How can an antibody grip a surface that is rich in acidic side chains and partly built from glycine- and cysteine-rich loops? That is the problem posed by this site on a zinc finger DksA/TraR C4-type domain-containing protein from Actinomycetota.

Target sequence: MSDDVREVLLAKQREIASRAADMTAAPDSTGGISFGKRVGDGTSIAVERLTQVAAHQQLLQQAEEIERALVKLDEGTYGVCDACGADIPEGRLEIHPWAILCVPCASDD

Starting antibody Fv: VH: EVKLEESGGGLVQPGGSMKLSCVASRFIFSQFAMNWVRQSPEKGLEWVAQIKSPNRNLATHYAESVKGRFTISRDDSKSSVYLQMNNLRAEDTGIYYCTGGYRPNWGQGTLVTVSA VL: DIVMTQAAPSVPVTPGESVSISCRSSKSFKSSIGKYILYWFLQRPGQSPQLLIYRASKRDSGVPDRFSGSGSGTAFTLRISRVEAEDVGVYYCMQSWSRHWTFGAGTKLELK

The two are predicted to dock like this:
Amino acid sequence: MSDDVREVLLAKQREIASRAADMTAAPDSTGGISFGKRVGDGTSIAVERLTQVAAHQQLLQQAEEIERALVKLDEGTYGVCDACGADIPEGRLEIHPWAILCVPCASDD
Amino acid sequence: EVKLEESGGGLVQPGGSMKLSCVASRFIFSQFAMNWVRQSPEKGLEWVAQIKSPNRNLATHYAESVKGRFTISRDDSKSSVYLQMNNLRAEDTGIYYCTGGYRPNWGQGTLVTVSA
Amino acid sequence: DIVMTQAAPSVPVTPGESVSISCRSSKSFKSSIGKYILYWFLQRPGQSPQLLIYRASKRDSGVPDRFSGSGSGTAFTLRISRVEAEDVGVYYCMQSWSRHWTFGAGTKLELK
Repeated sequence: MSDDVREVLLAKQREIASRAADMTAAPDSTGGISFGKRVGDGTSIAVERLTQVAAHQQLLQQAEEIERALVKLDEGTYGVCDACGADIPEGRLEIHPWAILCVPCASDD
Repeated sequence: EVKLEESGGGLVQPGGSMKLSCVASRFIFSQFAMNWVRQSPEKGLEWVAQIKSPNRNLATHYAESVKGRFTISRDDSKSSVYLQMNNLRAEDTGIYYCTGGYRPNWGQGTLVTVSA
Repeated sequence: DIVMTQAAPSVPVTPGESVSISCRSSKSFKSSIGKYILYWFLQRPGQSPQLLIYRASKRDSGVPDRFSGSGSGTAFTLRISRVEAEDVGVYYCMQSWSRHWTFGAGTKLELK
């Protein structure tokens, strides 16, 4: 049971790390000299970059949660809310194996 | 209001045994891990033991200083947690608190004195 | 084990002053989740510990707004503005990152 969850978490961790690395790789073709060719105004480039920064930050936060969930497996605290100590519902863990908060505490965040 | 009440402390000789009890009210006891924490002048506040909820198979964990001598248990039908203490030593002297529940609450404590 | 250090064993204060109490951990807690595991308790003379702050910065029910908590990583601070006589006691920080909870040694707030 915990070995199955650990494998799921490790696979997700690897996926998130790969996606984060892809987002931070600066394309040489777009390194500031090709932007004018692709877009007719600078506003849509700026909006796209802000969207990319926000998406990258969400991936990093998710990576931190996955790492914490793995520590909790080792410590025997997996499935217990970090904020209040209540059980995290099994259904929530099935959908989000990396969950570290119960539903009320996650909503309060 | 949430309330935790410890009982069962007292004077005991080294090598003796004692069982502490803690009764909880006004929260859903069965959803939480419960803990014992003790306090002494020499060591300050020291976590002693934890028992997980029934949904986590009542798993137990102990501080190294008490492992093998203390046993934590719970009875969720009575909203109670217990600490069976065997082979007591002078360094086990202190005020024992049960803690747990939401944002955890503390009881008033029960004094355990281990002295010849 | 994670060591929680409160470097000041006591802080003398005059009523009405503001004070800060520091707590350092031997482990750096990440900012996204470290806030969930840091607590502050007050133990008044002759009483059991009372929760003041949970999640590093949230006041427990009934705790006056002159108490505030902050910090992340390895450094955490409890600030008490406009100290009152009933604030006298020993202040403890605690971490719950591991099931083996550890506490600071306490900082005693004393009236001058």

HC and LC mark the antibody's heavy and light chains, numbered sequentially along each chain. All structures and binding changes here are computed, not measured. The starting design has no reliable modelled pose, and each mutant is built from and compared with the best design so far.

What does HC A33->L do in CDR-H1?

Result: Predicted affinity is far higher, and the swap is kept. A pose now emerges, with HC L33 resting against target V80 and G85. Leucine probably reaches a nonpolar patch that alanine is too short to cover.

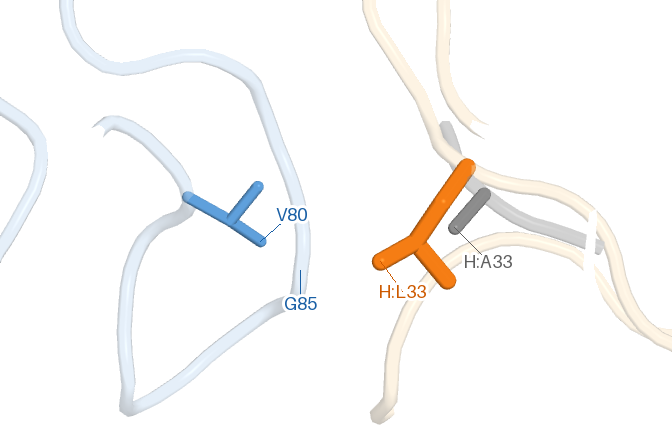
HC A33->L beside target V80 and G85, with the old side chain gray, the new one orange and target residues blue. Here and below, any dashes link polar atoms that lie close in one sampled model; the text counts only contacts that most of the models share.

How does HC Q31->E/LC I33->N fare, in CDR-H1 and CDR-L1?

Result: The calculation strongly disfavors it. Beforehand, HC Q31 forms a backbone-to-backbone hydrogen bond with target D87, and LC I33 grazes target E65. The mutant has no reliable pose. Both swaps put more polar groups near acids, and the new glutamate may be repelled, but their effects cannot be separated.

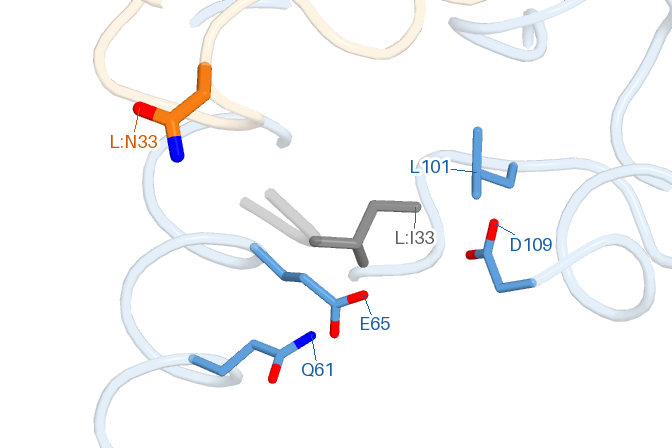
LC I33->N, laid onto the earlier pose, with target Q61, E65, L101 and D109.

What follows from HC R103->E/LC S31->N, in CDR-H3 and CDR-L1?

Result: Predicted affinity is much lower. HC R103 lies against target C84, LC S31 has no consistent contact, and the mutant cannot be placed with confidence. Reversing a positive charge beside an acidic surface is a plausible cause, though neither swap is tested alone.

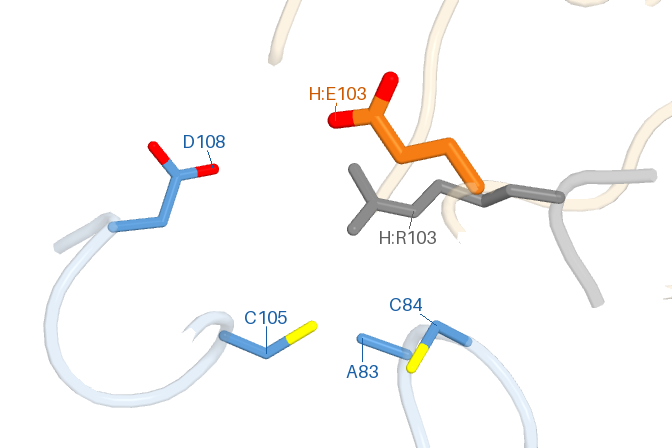
HC R103->E with target A83, C84, C105 and D108.

What about LC S32->K/LC W97->Y, in CDR-L1 and CDR-L3?

Result: The pair is favored by the calculation, and both swaps join HC L33. Where LC S32 only brushes target Q61 and E64, lysine lies along target E65 and forms a salt bridge with it. LC Y97 keeps tryptophan's backbone hydrogen bond and packing with target R68 and adds target V71. LC Y36 also gains contact with target D82. Charge pairing and a better-fitting ring could each contribute.

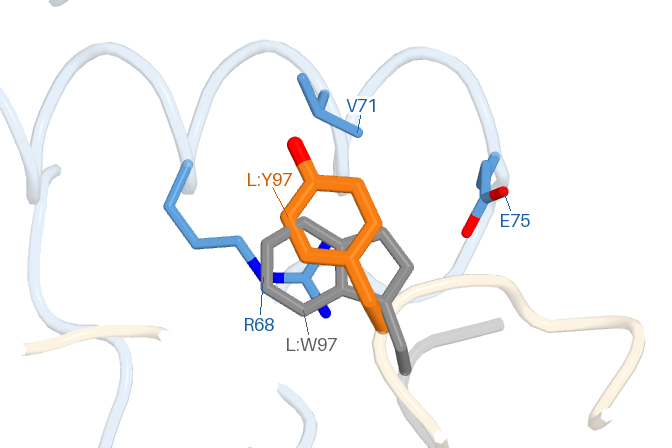
LC W97->Y with target R68, V71 and E75.

What happens with LC I33->N alone?

Result: Predicted affinity is lower. Isoleucine now sits against target R68, whereas asparagine hydrogen-bonds to target D109 instead. LC I37 gains contact with target D82, but HC K52 leaves target T77, and LC K30 loses its packing with target E64 and salt bridge to E67. The nonpolar side chain seems to hold CDR-L1 against the helix, a role the new hydrogen bond does not replace.

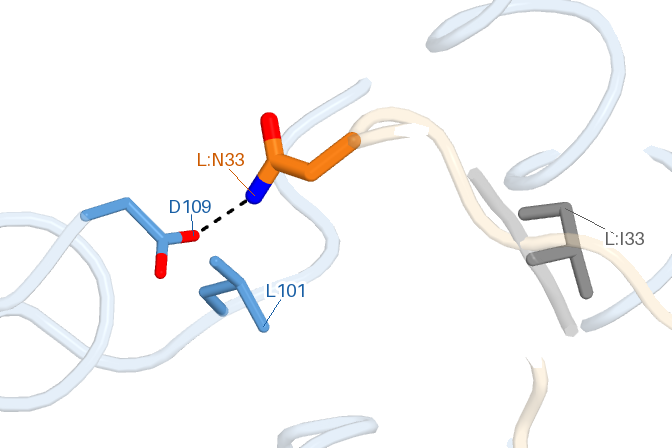
LC I33->N with target L101 and D109, the old binder laid onto the new pose.

How does the site respond to LC K32->D?

Result: This swap is disfavored by the calculation. Lysine's packing and salt bridge with target E65 disappear, and aspartate only skims target Q61 and E64, although HC R103 gains contact with target C84. A short, negative side chain is probably a poor match for this glutamate-rich helix.

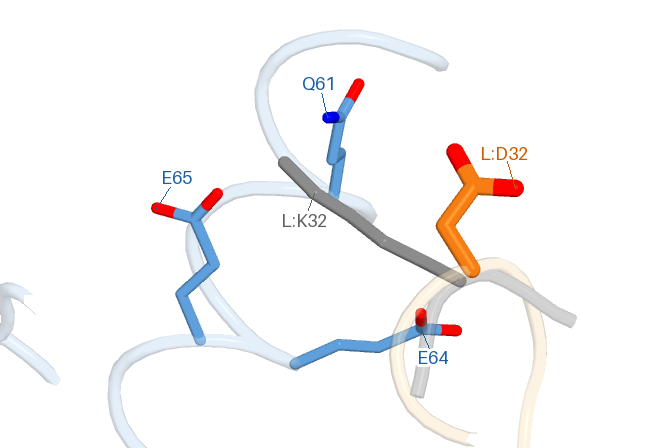
LC K32->D with target Q61, E64 and E65.

What is the effect of HC F32->L in CDR-H1?

Result: Predicted affinity is about the same, so phenylalanine stays. Its ring covers target C84, G85 and A86, while leucine reaches only A86. The wider coverage apparently adds little.

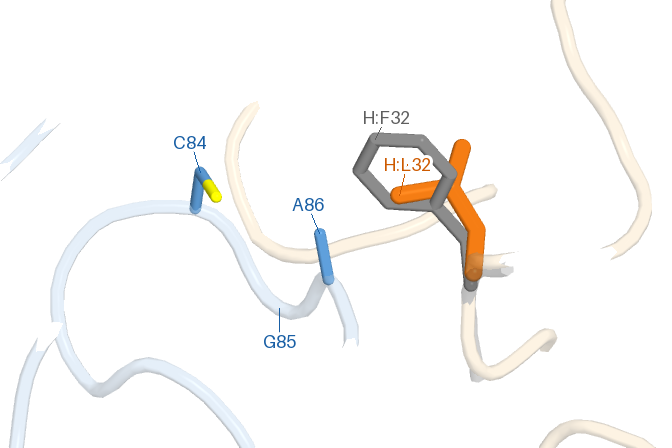
HC F32->L with target C84, G85 and A86.

Where does HC S53->Y, in CDR-H2, lead?

Result: Predicted affinity is far lower. Like serine, tyrosine hydrogen-bonds to target D87, and it adds packing with V80 and D87. HC N55 and R56 also gain a hydrogen bond and a salt bridge, respectively, to that aspartate. However, HC Y102 loses its packing with target D82 and G85 and its backbone hydrogen bond with C84. The bulky ring may shift the antibody enough to unseat CDR-H3, outweighing the local gains.

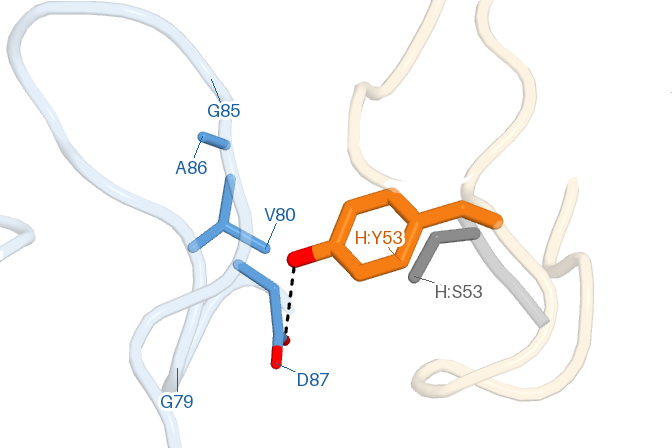
HC S53->Y with target G79, V80, G85, A86 and D87.

What does LC S98->K do in CDR-L3?

Result: The calculation is indifferent, and serine is retained. Its hydrogen bond to target E75 gives way to lysine packing against the same residue, with no salt bridge. Placing a positive charge near an acid does not guarantee that they pair.

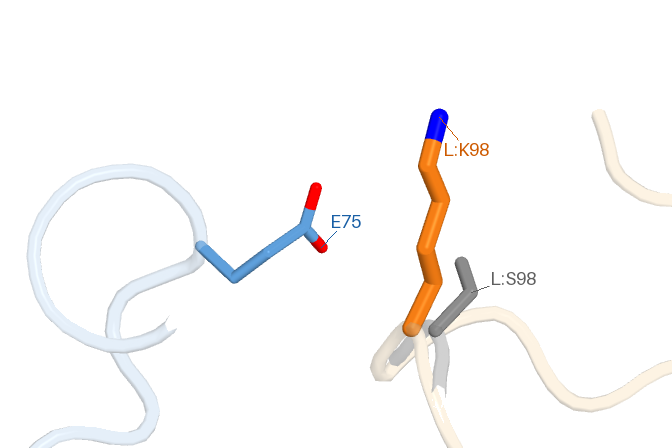
LC S98->K with target E75.

How does HC R56->E/LC Y97->F compare, in CDR-H2 and CDR-L3?

Result: It is heavily disfavored by the calculation. HC R56 rests on target G79, and LC Y97 engages target R68 and V71, but the mutant yields no dependable pose. Charge reversal near the acidic loop seems more disruptive than removing a hydroxyl, although either could matter.

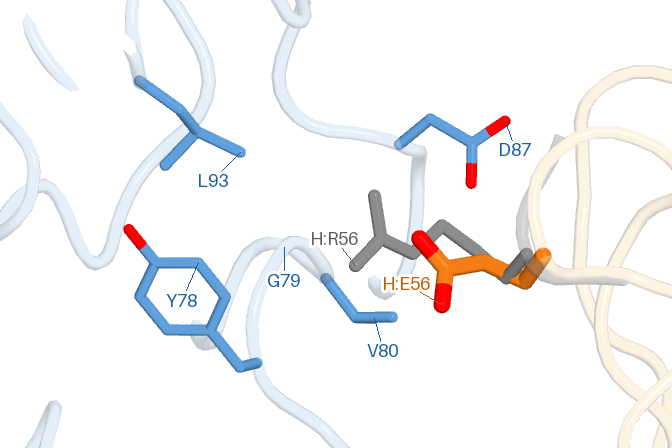
HC R56->E, laid onto the earlier pose, with target Y78, G79, V80, D87 and L93.

What comes of HC N55->H in CDR-H2?

Result: Predicted affinity is essentially unchanged, and asparagine stays. Both side chains make only glancing contact with target D87. The salt bridge from LC K32 to target E65 is also lost without an evident cost, which cautions against giving that one bond too much credit.

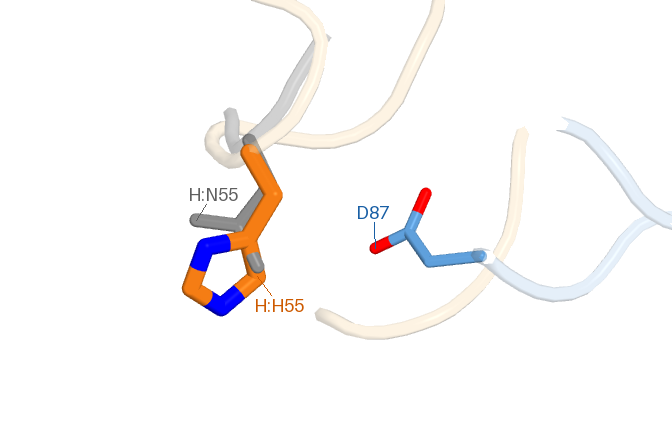
HC N55->H with target D87.

What about HC S30->D/HC G101->D, in CDR-H1 and CDR-H3?

Result: The mutant has much lower predicted affinity. HC position 30 grazes target D87 before and after, while HC position 101 goes from brushing target C84 and G85 to brushing C84 alone. These small changes do not explain the drop. Repulsion from the acidic surface or loss of glycine's backbone freedom might.

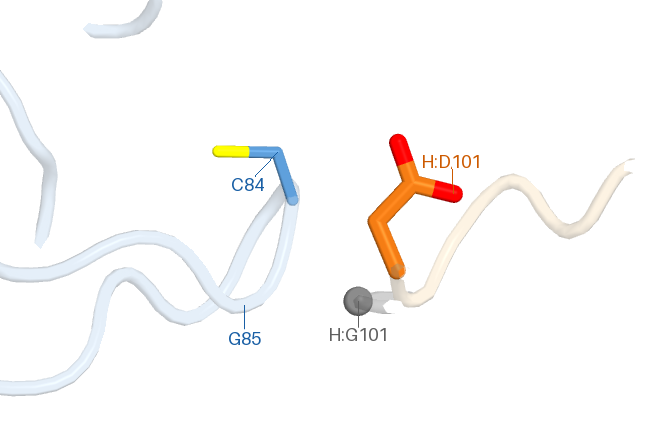
HC G101->D with target C84 and G85.

What happens with LC R55->Y in CDR-L2?

Result: Predicted affinity holds steady, so arginine remains. Its salt bridges to target D108 and D109 are exchanged for tyrosine packing against target A83. The two kinds of contact appear to be worth about the same here.

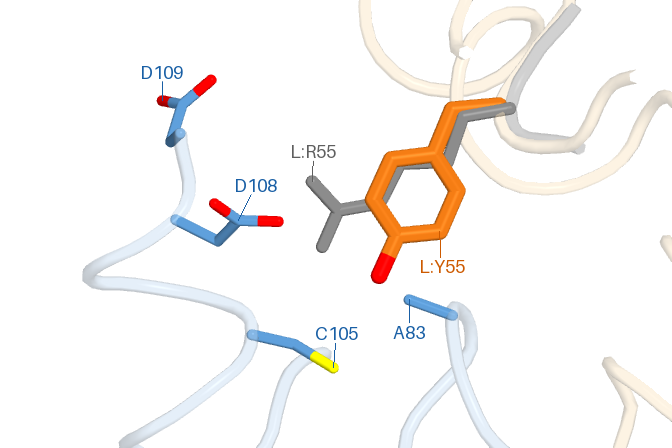
LC R55->Y with target A83, C105, D108 and D109.

How does HC F32->W/LC Y97->E fare?

Result: The calculation disfavors it by a wide margin. HC F32 covers target C84 to A86 and LC Y97 lies against target R68 and V71, whereas the mutant has no trustworthy pose. Tryptophan may crowd the loop, or glutamate may be a poor substitute for a ring beside valine, even with an arginine nearby. The pair leaves this unresolved.

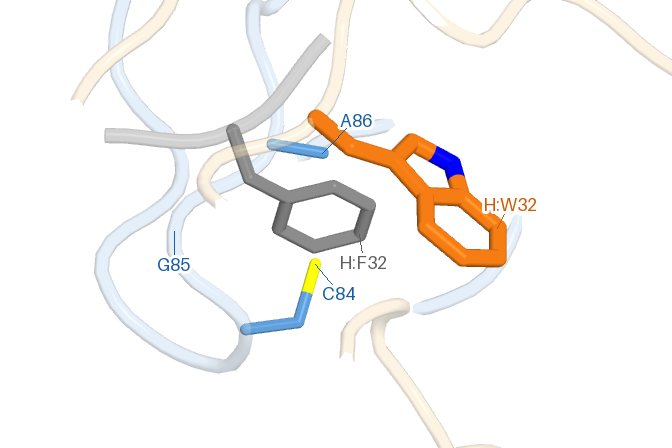
HC F32->W with target C84, G85 and A86.

What does HC K52->L do in CDR-H2?

Result: Predicted affinity is higher, and the swap is carried forward. Lysine hydrogen-bonds to the backbone of target G76 and lies against T77 and V80. Leucine keeps only the V80 contact, while HC N55 gains a hydrogen bond to target D87 and framework residue HC H61 settles against target G76. Leucine probably suits the valine better, avoiding a partly buried charge and letting its neighbours move in.

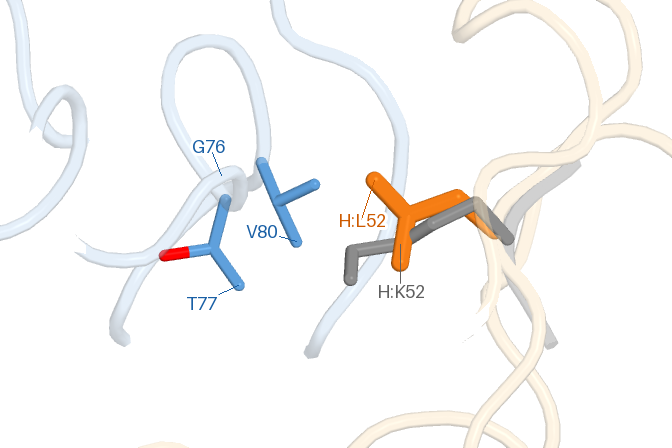
HC K52->L with target G76, T77 and V80.

What follows from HC F32->Y/LC R99->A, in CDR-H1 and CDR-L3?

Result: The calculation shows no clear preference, and neither swap is kept. Tyrosine retains contact with target G85 and A86 but loses C84. Alanine gives up arginine's hydrogen bond to the backbone of target E75, yet still touches E75 and bonds to it through its own backbone. That may be why the long side chain seems dispensable, though the two swaps could offset each other.

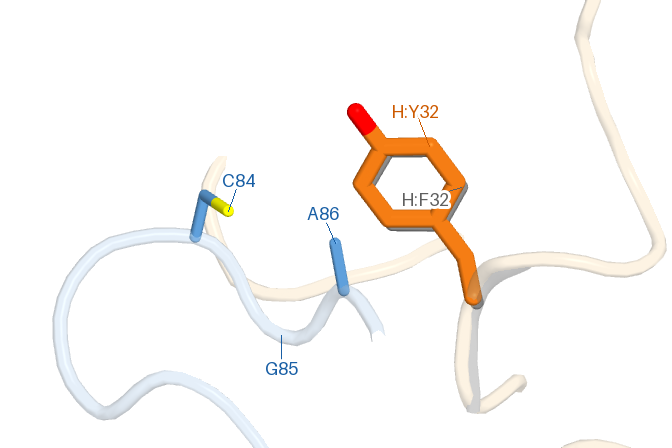
HC F32->Y with target C84, G85 and A86.

The best design overall carries HC A33->L/HC K52->L/LC S32->K/LC W97->Y. Its predicted affinity is far higher than that of the start, and its interface is modelled with moderate confidence.

Final sequence: VH: EVKLEESGGGLVQPGGSMKLSCVASRFIFSQFLMNWVRQSPEKGLEWVAQILSPNRNLATHYAESVKGRFTISRDDSKSSVYLQMNNLRAEDTGIYYCTGGYRPNWGQGTLVTVSA VL: DIVMTQAAPSVPVTPGESVSISCRSSKSFKSKIGKYILYWFLQRPGQSPQLLIYRASKRDSGVPDRFSGSGSGTAFTLRISRVEAEDVGVYYCMQSYSRHWTFGAGTKLELK

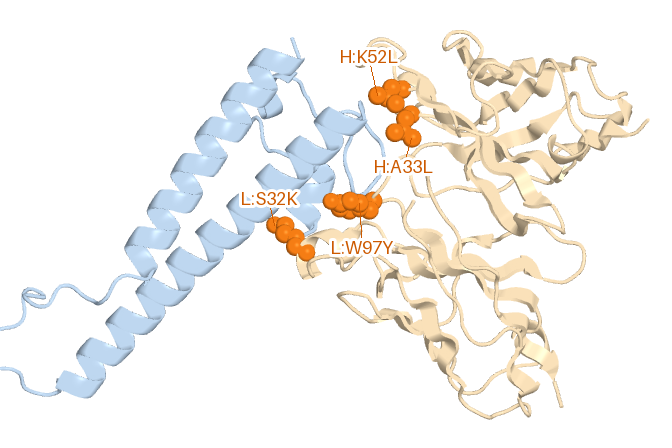
The final complex, with the target pale blue, the antibody pale orange and side chains that differ from the start as orange spheres.

What, then, does this target want? On its loop, the predictions favor medium-sized nonpolar side chains around target V80, supplied by HC L33 and L52. HC Y102 spans target V80, D82, C84 and G85, and backbone hydrogen bonds from HC Q31, L33 and Y102 hold target D87, G85 and C84. HC position 53 does better with a small polar group that bonds to target D87 than with a ring. HC position 32 accepts phenylalanine or leucine, and apparently tyrosine.

Along the helix, the predictions favor nonpolar LC I33 against target R68 and lysine over aspartate at LC position 32, facing target E65. The best design also sets the ring of LC Y97 against target R68 and V71, and pairs LC K30 with target E67 and HC R56 with target E90. LC Y36 links target D82, A83, L101 and D109, while LC positions 55 and 98 tolerate quite different side chains.

The predictions argue against bulk that displaces HC Y102, a polar replacement for LC I33, and added acids. Every mutant that introduces aspartate or glutamate is disfavored, though most also carry another swap. Positive charge is no general remedy: it appears useful where it faces a target acid, while beside target V80 the calculation prefers leucine.